Student: The target is the uncharacterized isomerase mll1393 from Mesorhizobium japonicum: MQTRNYLLYDVFTTERLAGNPLAVVLDCKGLDTIAMQAIAREFNLSETVFVLPPDNPKHKNRIRIFTPDYEMPFAGHPTVGSAIALAELAGESGAGIFVLEENIGPVRCAVSRHDGAAFAEFDLAKLPEPLQLEADPQAIGAALGLAPHEIGFENHRVAFWSAGVPYVTIPVANLEAAGRIRLDNQAWSELAPRKSEWAFASPYVYCRETVNHESAFHVRMIVPGTPSYEDPATGSAAAAFAGAIMHFDAPTDGISQLWIEQGLEMGRPSRIRLELTVQGGKLASARIGGHAVKVADGKLFI

The starting nanobody, numbered sequentially, is: ELQLVESGGGLVQAGGSLTVSCAASGFVFIRNAMGWSRQAPGKERELVASINSGGSTYYADTVKGRFTISRDNAKNTLYLQMNSLKPEDTAMYYCARDDYGRYEYPRFDYWGQGTQVTVSG

Here is the predicted structure of the unmutated complex.
């Protein structure tokens, strides 16, 4: 009988029982992939992280990231949550920079305190790029249960962006429209572009009107399926969304920091910080960051 | 009104061949990944073959080289050509469709009523 300690964190939040939950399983040397996948299925959270010794001794740790069904090469909230969890476990309360080894490669994480809570951020390995979208905005509105005039605001239009994982970015008129969306799986499956050979890209709905005055945008991300799943906070989508912001808002040269609120309608309020570095009218770099807070710990008997 | 209607099952001698087909309606066929699963008496349902909208295929090790999945998008029809059949291939064969492109791997949550394939030795 082997045991492993684990931590539960809520990521992209300063408040417990909000944000995107993450399980962090400690001391995972000796667990094989089948065991890690089974443990991730047991937790049944969006992702579970398995902490391993680093291959490079100058790095903090290696982490492996699993959904209940498969392993991912990288994911945003697991990276933020792991960085904070490992720093706190080590008793590190000040600003620090370290590397987490992920299947996609080394990820440089900056951990600090922001407004009295632990904060982490990382540079995007891949900047967002536009993808071709053939879908009719009227059909997209119908798949979300919205009228055509509720799709778009200002110069923002439906687009397809990827910083690794592609999303259909869908501007909607306001909070009232965003609050009424209901994904029609069949209609979405008939018009959606693919994110892979097997899966459709998910809708990422956004508007300029926000609940929190400090937020730049209000967003919702819904994974198609029966039932559909609304994600509380989606770092990879915020990374893709940086492309839409650059394209439609065209921020001036310099560093901009934007808070993106998500998860309010599904009951897990979350905030993702997006940092854009613009040079010569182009995105030179970007960061995804946020807070995380410990919720629980325990032991797995495996 | 999603419908997956299998046909073409029957009794066949070991070493023989059989084609089963699946007529699909109630969705945009070309947009979905499709597959064949089978369930032998007393066993769990297992994925046999799958094909995505772009034509990429996957086969279980037990059937690789003997079975061929294909689709006719103009007729909304999925096929499974089964060659070199063995008694252990005896099962109910189910046409399967993915869950609206939810998963990034071949996983199927919708099935038809099935067609029986019986391989006698």
């Amino acid at each position: 009988m082997q045991t492993r300690n684990y931590l539960l964190y809520d990521v992209f939040t300063t408040e417990r029982l909000a944000g995107n939950p993450l399980a962090v399983v400690l001391d995972c040397k000796g667990l094989d992939t089948i065991a890690m996948q089974a443990i991730a299925r047991e937790f049944n959270l969006s992702e579970t992280v398995f902490v391993l010794p680093p291959d490079n001794p100058k790095h903090k740790n290696r982490i492996r990231i699993f959904t209940p069904d498969y392993e991912m090469p990288f994911a945003g909230h697991p990276t933020v949550g792991s960085a904070i969890a490992l720093a706190e476990l080590a008793g590190e309360s000040g600003a620090g920079i370290f590397v987490l080894e992920e299947n996609i490669g080394p990820v440089r994480c900056a951990v600090s305190r922001h407004d009295g809570a632990a904060f982490a951020e990382f540079d995007l390995a891949k900047l967002p790029e536009p993808l071709q979208l053939e879908a009719d905005p009227q059909a997209i509105g119908a798949a979300l249960g919205l009228a055509p005039h509720e799709i778009g605001f200002e110069n923002h239009r439906v687009a397809f962006w990827s910083a690794g994982v592609p999303y259909v970015t869908i501007p909607v008129a306001n909070l009232e429209a965003a609050g009424r969306i209901r994904l029609d799986n069949q209609a979405w499956s008939e018009l959606a572009p693919r994110k892979s050979e097997w899966a459709f890209a998910s809708p990422y709905v956004y508007c300029r009107e926000t609940v929190n005055h400090e937020s730049a945008f209000h967003v919702r991300m819904i994974v198609p399926g029966t039932p559909s799943y609304e994600d509380p906070a989606t770092g990879s989508a915020a990374a893709a969304f940086a492309g839409a912001i650059m394209h439609f808002d065209a921020p001036t040269d310099g560093i901009s920091q934007l808070w993106i609120e998500q998860g309010l309608e599904m009951g897990r309020p979350s905030r993702i910080r997006l940092e854009l570095t613009v040079q010569g009218g182009k995105l030179a770099s970007a960061r995804i960051g946020g807070h995380a807070v410990k919720v629980a710990d325990g032991k797995l008997f495996i | 009104e999603l419908q997956l209607v299998e046909s073409g099952g029957g009794l066949v001698q070991a070493g023989g061949s059989l084609t089963v087909s699946c007529a699909a309606s109630g969705f945009v066929f070309i947009r979905n990944a499709m597959g064949w699963s089978r369930q032998a008496p007393g066993k769990e349902r297992e994925l046999v073959a799958s094909i995505n909208s772009g034509g990429s295929t996957y086969y279980a090790d037990t059937v690789k080289g003997r079975f061929t999945i294909s689709r006719d998008n103009a007729k909304n029809t999925l096929y499974l050509q089964m060659n070199s059949l063995k008694p252990e291939d005896t099962a109910m064969y189910y046409c399967a469709r993915d869950d609206y492109g939810r998963y990034e791997y071949p996983r199927f949550d919708y099935w038809g009523q099935g067609t029986q394939v019986t391989v006698s030795g």

Tutor: Every structure and every effect on binding here is computed rather than measured, reflecting how a prediction model judges the interface.

Student: What do D99→S and E104→T do together in the binder's CDR3?

Tutor: Predicted affinity decreases sharply. In the parent sequence, D99 hydrogen-bonds to target T226, and E104 forms a salt bridge with target K195. Shorter, neutral side chains may lose these links, but the design cannot be placed reliably, and neither substitution can be blamed alone.

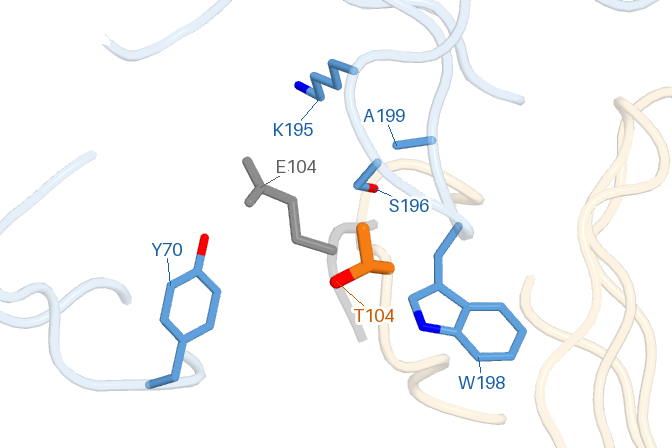
E104→T near target K195, S196 and A199, with the old side chain gray, the new one orange and target residues blue. In every panel, a dashed line is a polar contact in that particular model; the text follows the consensus of the predictions, so the two can differ.

Student: What about V28→T in CDR1 with D99→N?

Tutor: The pair is predicted to improve binding and enters the parent sequence. T28 rests against target E190 as valine does, and its hydroxyl allows an added hydrogen bond. N99 keeps its contact with target G225 and its bond to the T226 backbone, though not to that side chain. Binder Y100 also reaches G225. Either substitution could be responsible.

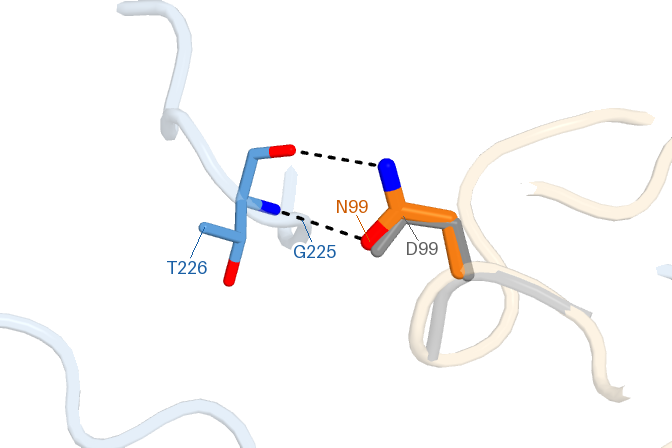
D99→N beside target G225 and T226.

Student: How does N52→K in CDR2 fare with Y105→L in CDR3?

Tutor: It scores far below the parent sequence, with no dependable placement. N52 bonds to the backbone of target E197 and lies against W198, while binder Y105 engages target D69 and Y70. Lysine may be too long for its spot, and leucine cannot make tyrosine's hydrogen bond to D69, but their effects are not separated.

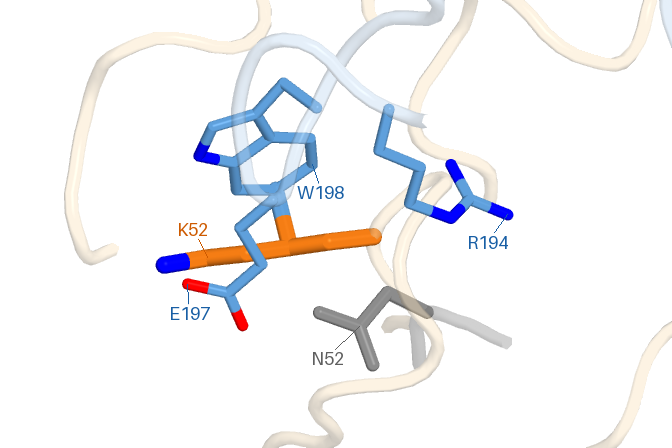
N52→K near target R194, E197 and W198.

Student: And R102→Y alone, in CDR3?

Tutor: That brings a large predicted loss. Arginine lies against target P224 and hydrogen-bonds to the P227 backbone. A rigid aromatic ring probably cannot reproduce that reach, although the new complex is too uncertain to interpret.

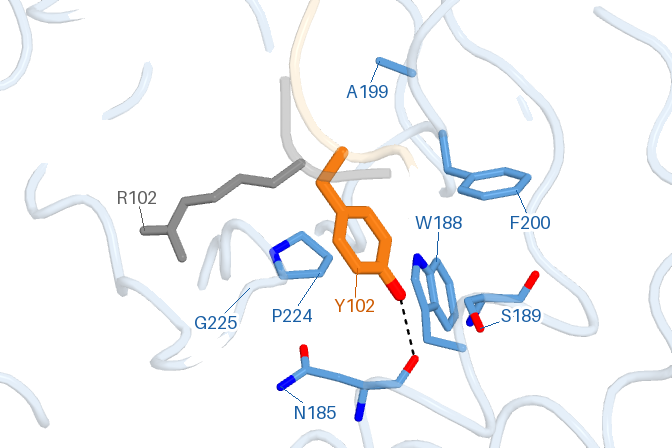
R102→Y with target F200, P224 and G225 among the surrounding residues.

Student: What happens with I30→N in CDR1 plus N52→S?

Tutor: Computed binding goes up, and both are carried forward. S52 stays against target W198, packs against E197, and bonds to that glutamate's side chain instead of its backbone. Binder position 30 has no lasting target contact either way. Serine is therefore the more visible explanation, but an indirect contribution from N30 remains possible.

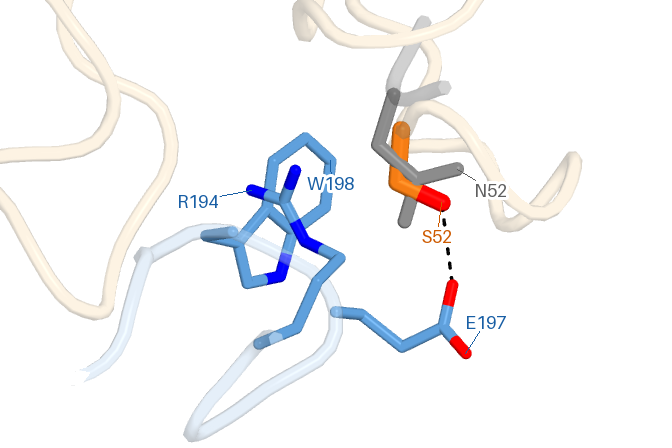
N52→S near target R194, E197 and W198.

Student: How does R102→Y behave in this updated parent sequence?

Tutor: Again it is predicted to impair binding severely. Arginine here bonds to the backbones of target P224 and P227. Tyrosine settles elsewhere, among target Y70, M72, Y167, M221 and V223, while binder N99 loses its hold on target G225 and T226. The new packing apparently cannot make up for releasing that loop.

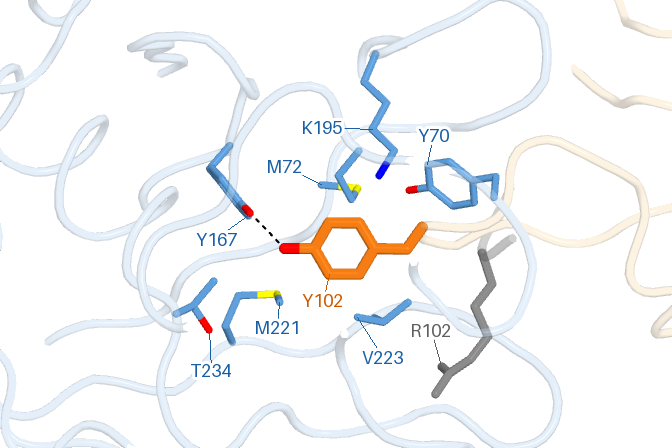
R102→Y, with the old binder overlaid on the new pose, near target Y70, M72, Y167, M221 and V223.

Student: And R102→N?

Tutor: Predicted affinity decreases steeply. Asparagine still touches target P224 and G225, but the backbone hydrogen bonds disappear, and binder S52 loses target E197. Taken with tyrosine, this suggests that the loop's carbonyls need arginine's long, flexible hydrogen-bond donor.

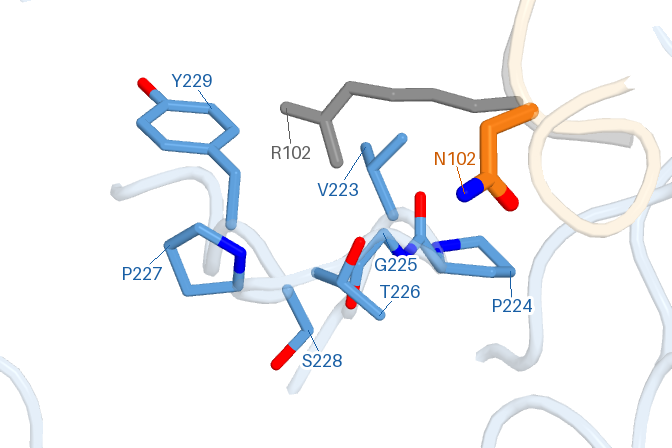
R102→N beside the target loop from V223 to Y229.

Student: What does E104→D do?

Tutor: It gives a slight predicted gain and joins the parent sequence. Glutamate's salt bridge with target K195 gives way to a hydrogen bond with S196 and packing against A199. The shorter acid may fit this target loop a little more snugly.

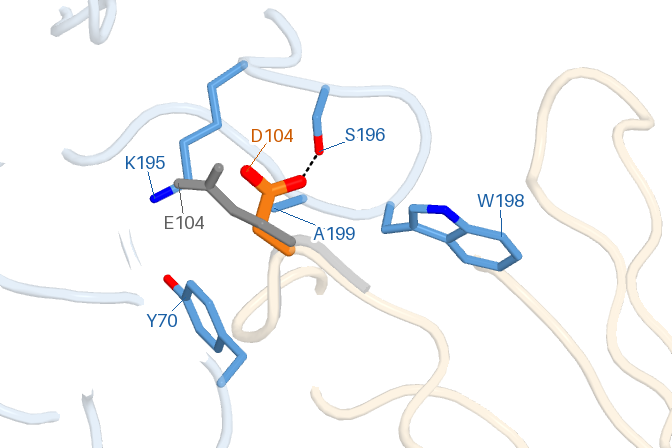
E104→D near target K195, S196 and A199.

Student: What about F27→N in CDR1?

Tutor: Computed binding goes down a long way. Phenylalanine only grazes target Q186, and asparagine makes no persistent contact, so direct contacts explain little. Elsewhere, binder T28 loses its bond to target E190, and binder N99 lets go of target G225 and the T226 backbone. The ring may support the shape of the binder's loops.

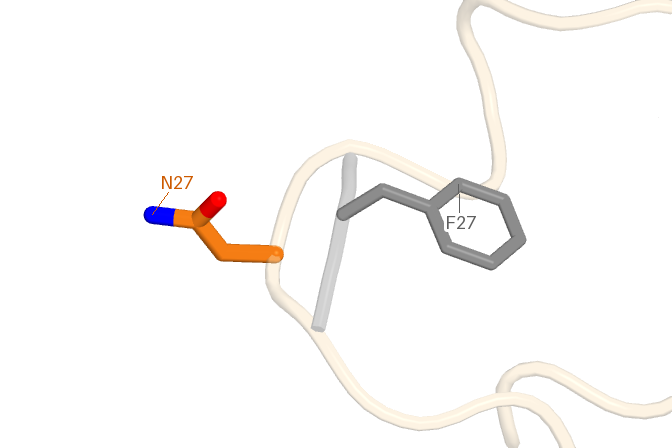
F27→N, with the old binder overlaid on the new pose and no target residue near enough to draw.

Student: How does S50→N, in CDR2, compare?

Tutor: This design scores far below the parent sequence. Both residues touch target W198, but with asparagine the binder shifts, separating its N99 from target G225 and its Y100 from target N185. Extra bulk beside the tryptophan plausibly pushes the interface out of register.

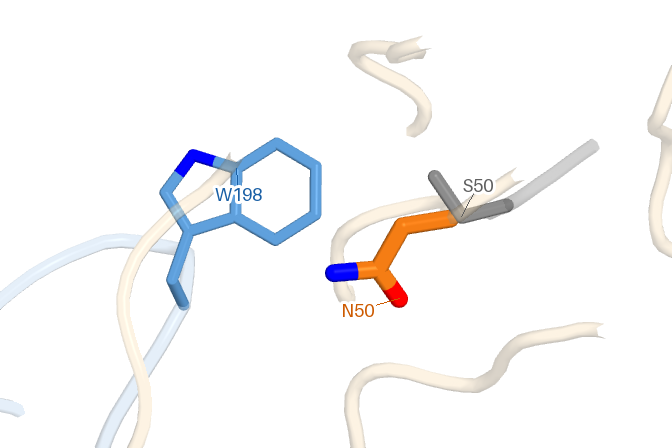
S50→N beside target W198.

Student: And S50→G?

Tutor: Predicted affinity increases, so glycine is kept. It hardly brushes target W198, yet binder Y100 gains packing with target T226, and binder D104 with target K195, although binder R31 stops leaning on target E190. Glycine ranks above serine and serine above asparagine, suggesting that W198 needs room here.

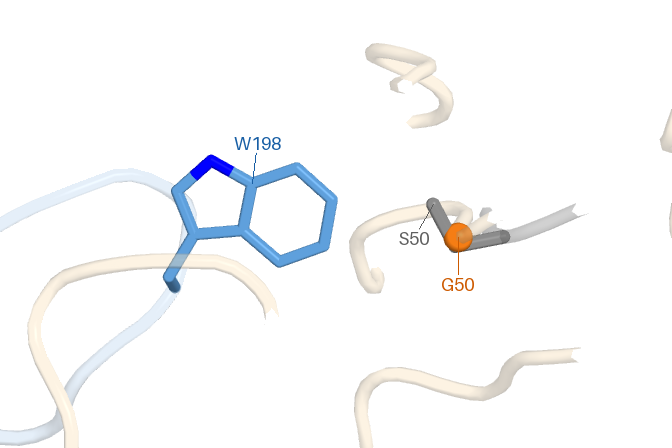
S50→G beside target W198.

Student: What comes of S53→D, also in CDR2?

Tutor: Computed binding is about the same, and serine stays. Its hydrogen bond to target R194 becomes a salt bridge with added packing, as suits an acid facing arginine. However, binder S52, Y100 and D104 each lose some packing, which may cancel the benefit.

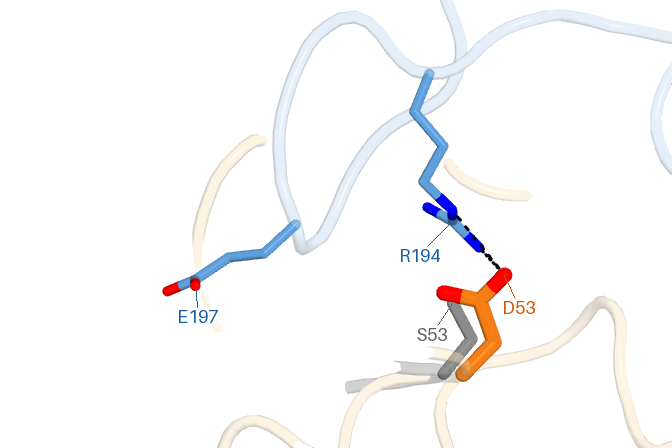
S53→D near target R194 and E197.

Student: What about Y110→N in CDR3?

Tutor: The design scores level with the parent sequence, so it is not adopted. Tyrosine hydrogen-bonds to target T226, whereas asparagine finds no regular partner. That bond seems dispensable, or is offset by binder R31 and D104 gaining contacts with target E190 and A199, respectively.

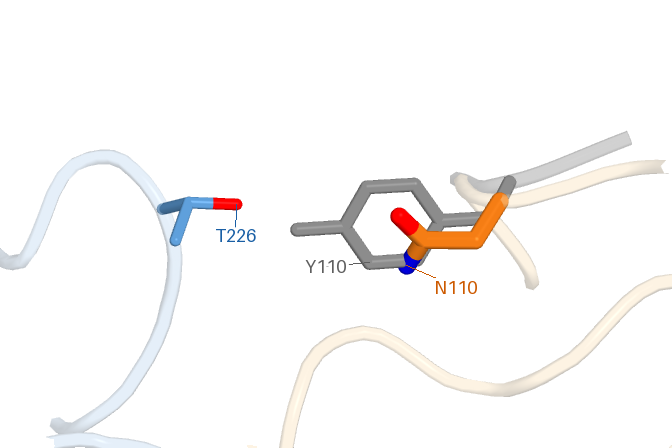
Y110→N near target T226.

Student: And Y105→V together with R107→K?

Tutor: Predicted affinity is essentially unchanged, and the parent sequence stands. Valine keeps tyrosine's contact with target Y70 but gives up D69. Lysine preserves arginine's salt bridge to D69, though it sits near the like charge of target R41. This patch appears tolerant when that packing and charge pairing survive.

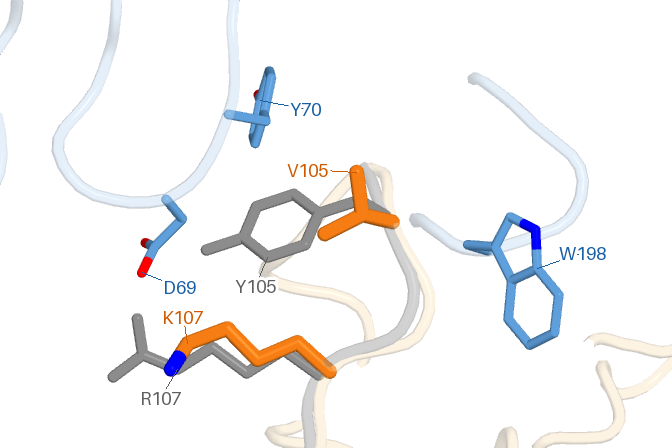
Y105→V and R107→K near target D69, Y70 and W198.

Student: Which design ranks highest overall?

Tutor: The one carrying V28→T, I30→N, S50→G, N52→S, D99→N and E104→D. It scores far above the start, with a confidently predicted interface: ELQLVESGGGLVQAGGSLTVSCAASGFTFNRNAMGWSRQAPGKERELVAGISSGGSTYYADTVKGRFTISRDNAKNTLYLQMNSLKPEDTAMYYCARDNYGRYDYPRFDYWGQGTQVTVSG

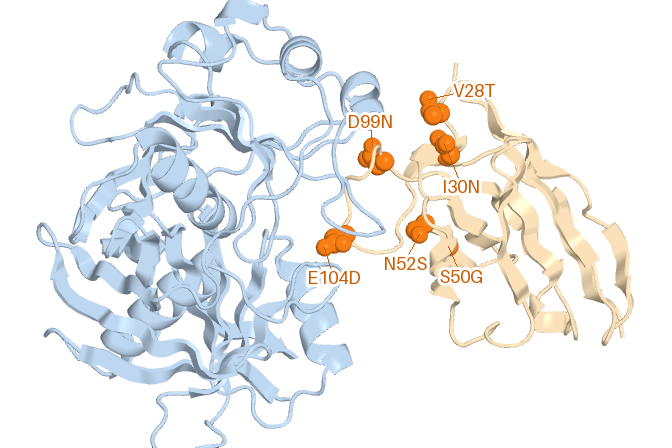
The whole final complex, with the target pale blue, the binder pale orange and side chains that differ from the start as orange spheres.

Student: So what does this target want from a binder?

Tutor: The predictions favor a grip on two target loops. Along P224 to P227, they favor arginine at binder position 102 for backbone hydrogen bonds, with polar N99 and aromatic Y100 alongside. Around target R194 to F200, they favor small residues facing W198, namely binder G50 and probably S52, and slightly prefer a short acid at 104. Binder T28 offers a hydroxyl to target E190, while R31 and G101, never varied, bond to the target backbone.

Binder positions 53, 105, 107 and 110 look more forgiving. The changes to avoid are replacing R102, adding bulk at 50, and removing the ring of F27, however little of the target it touches. The pairs S99 with T104 and K52 with L105 are also strongly disfavored in the predictions.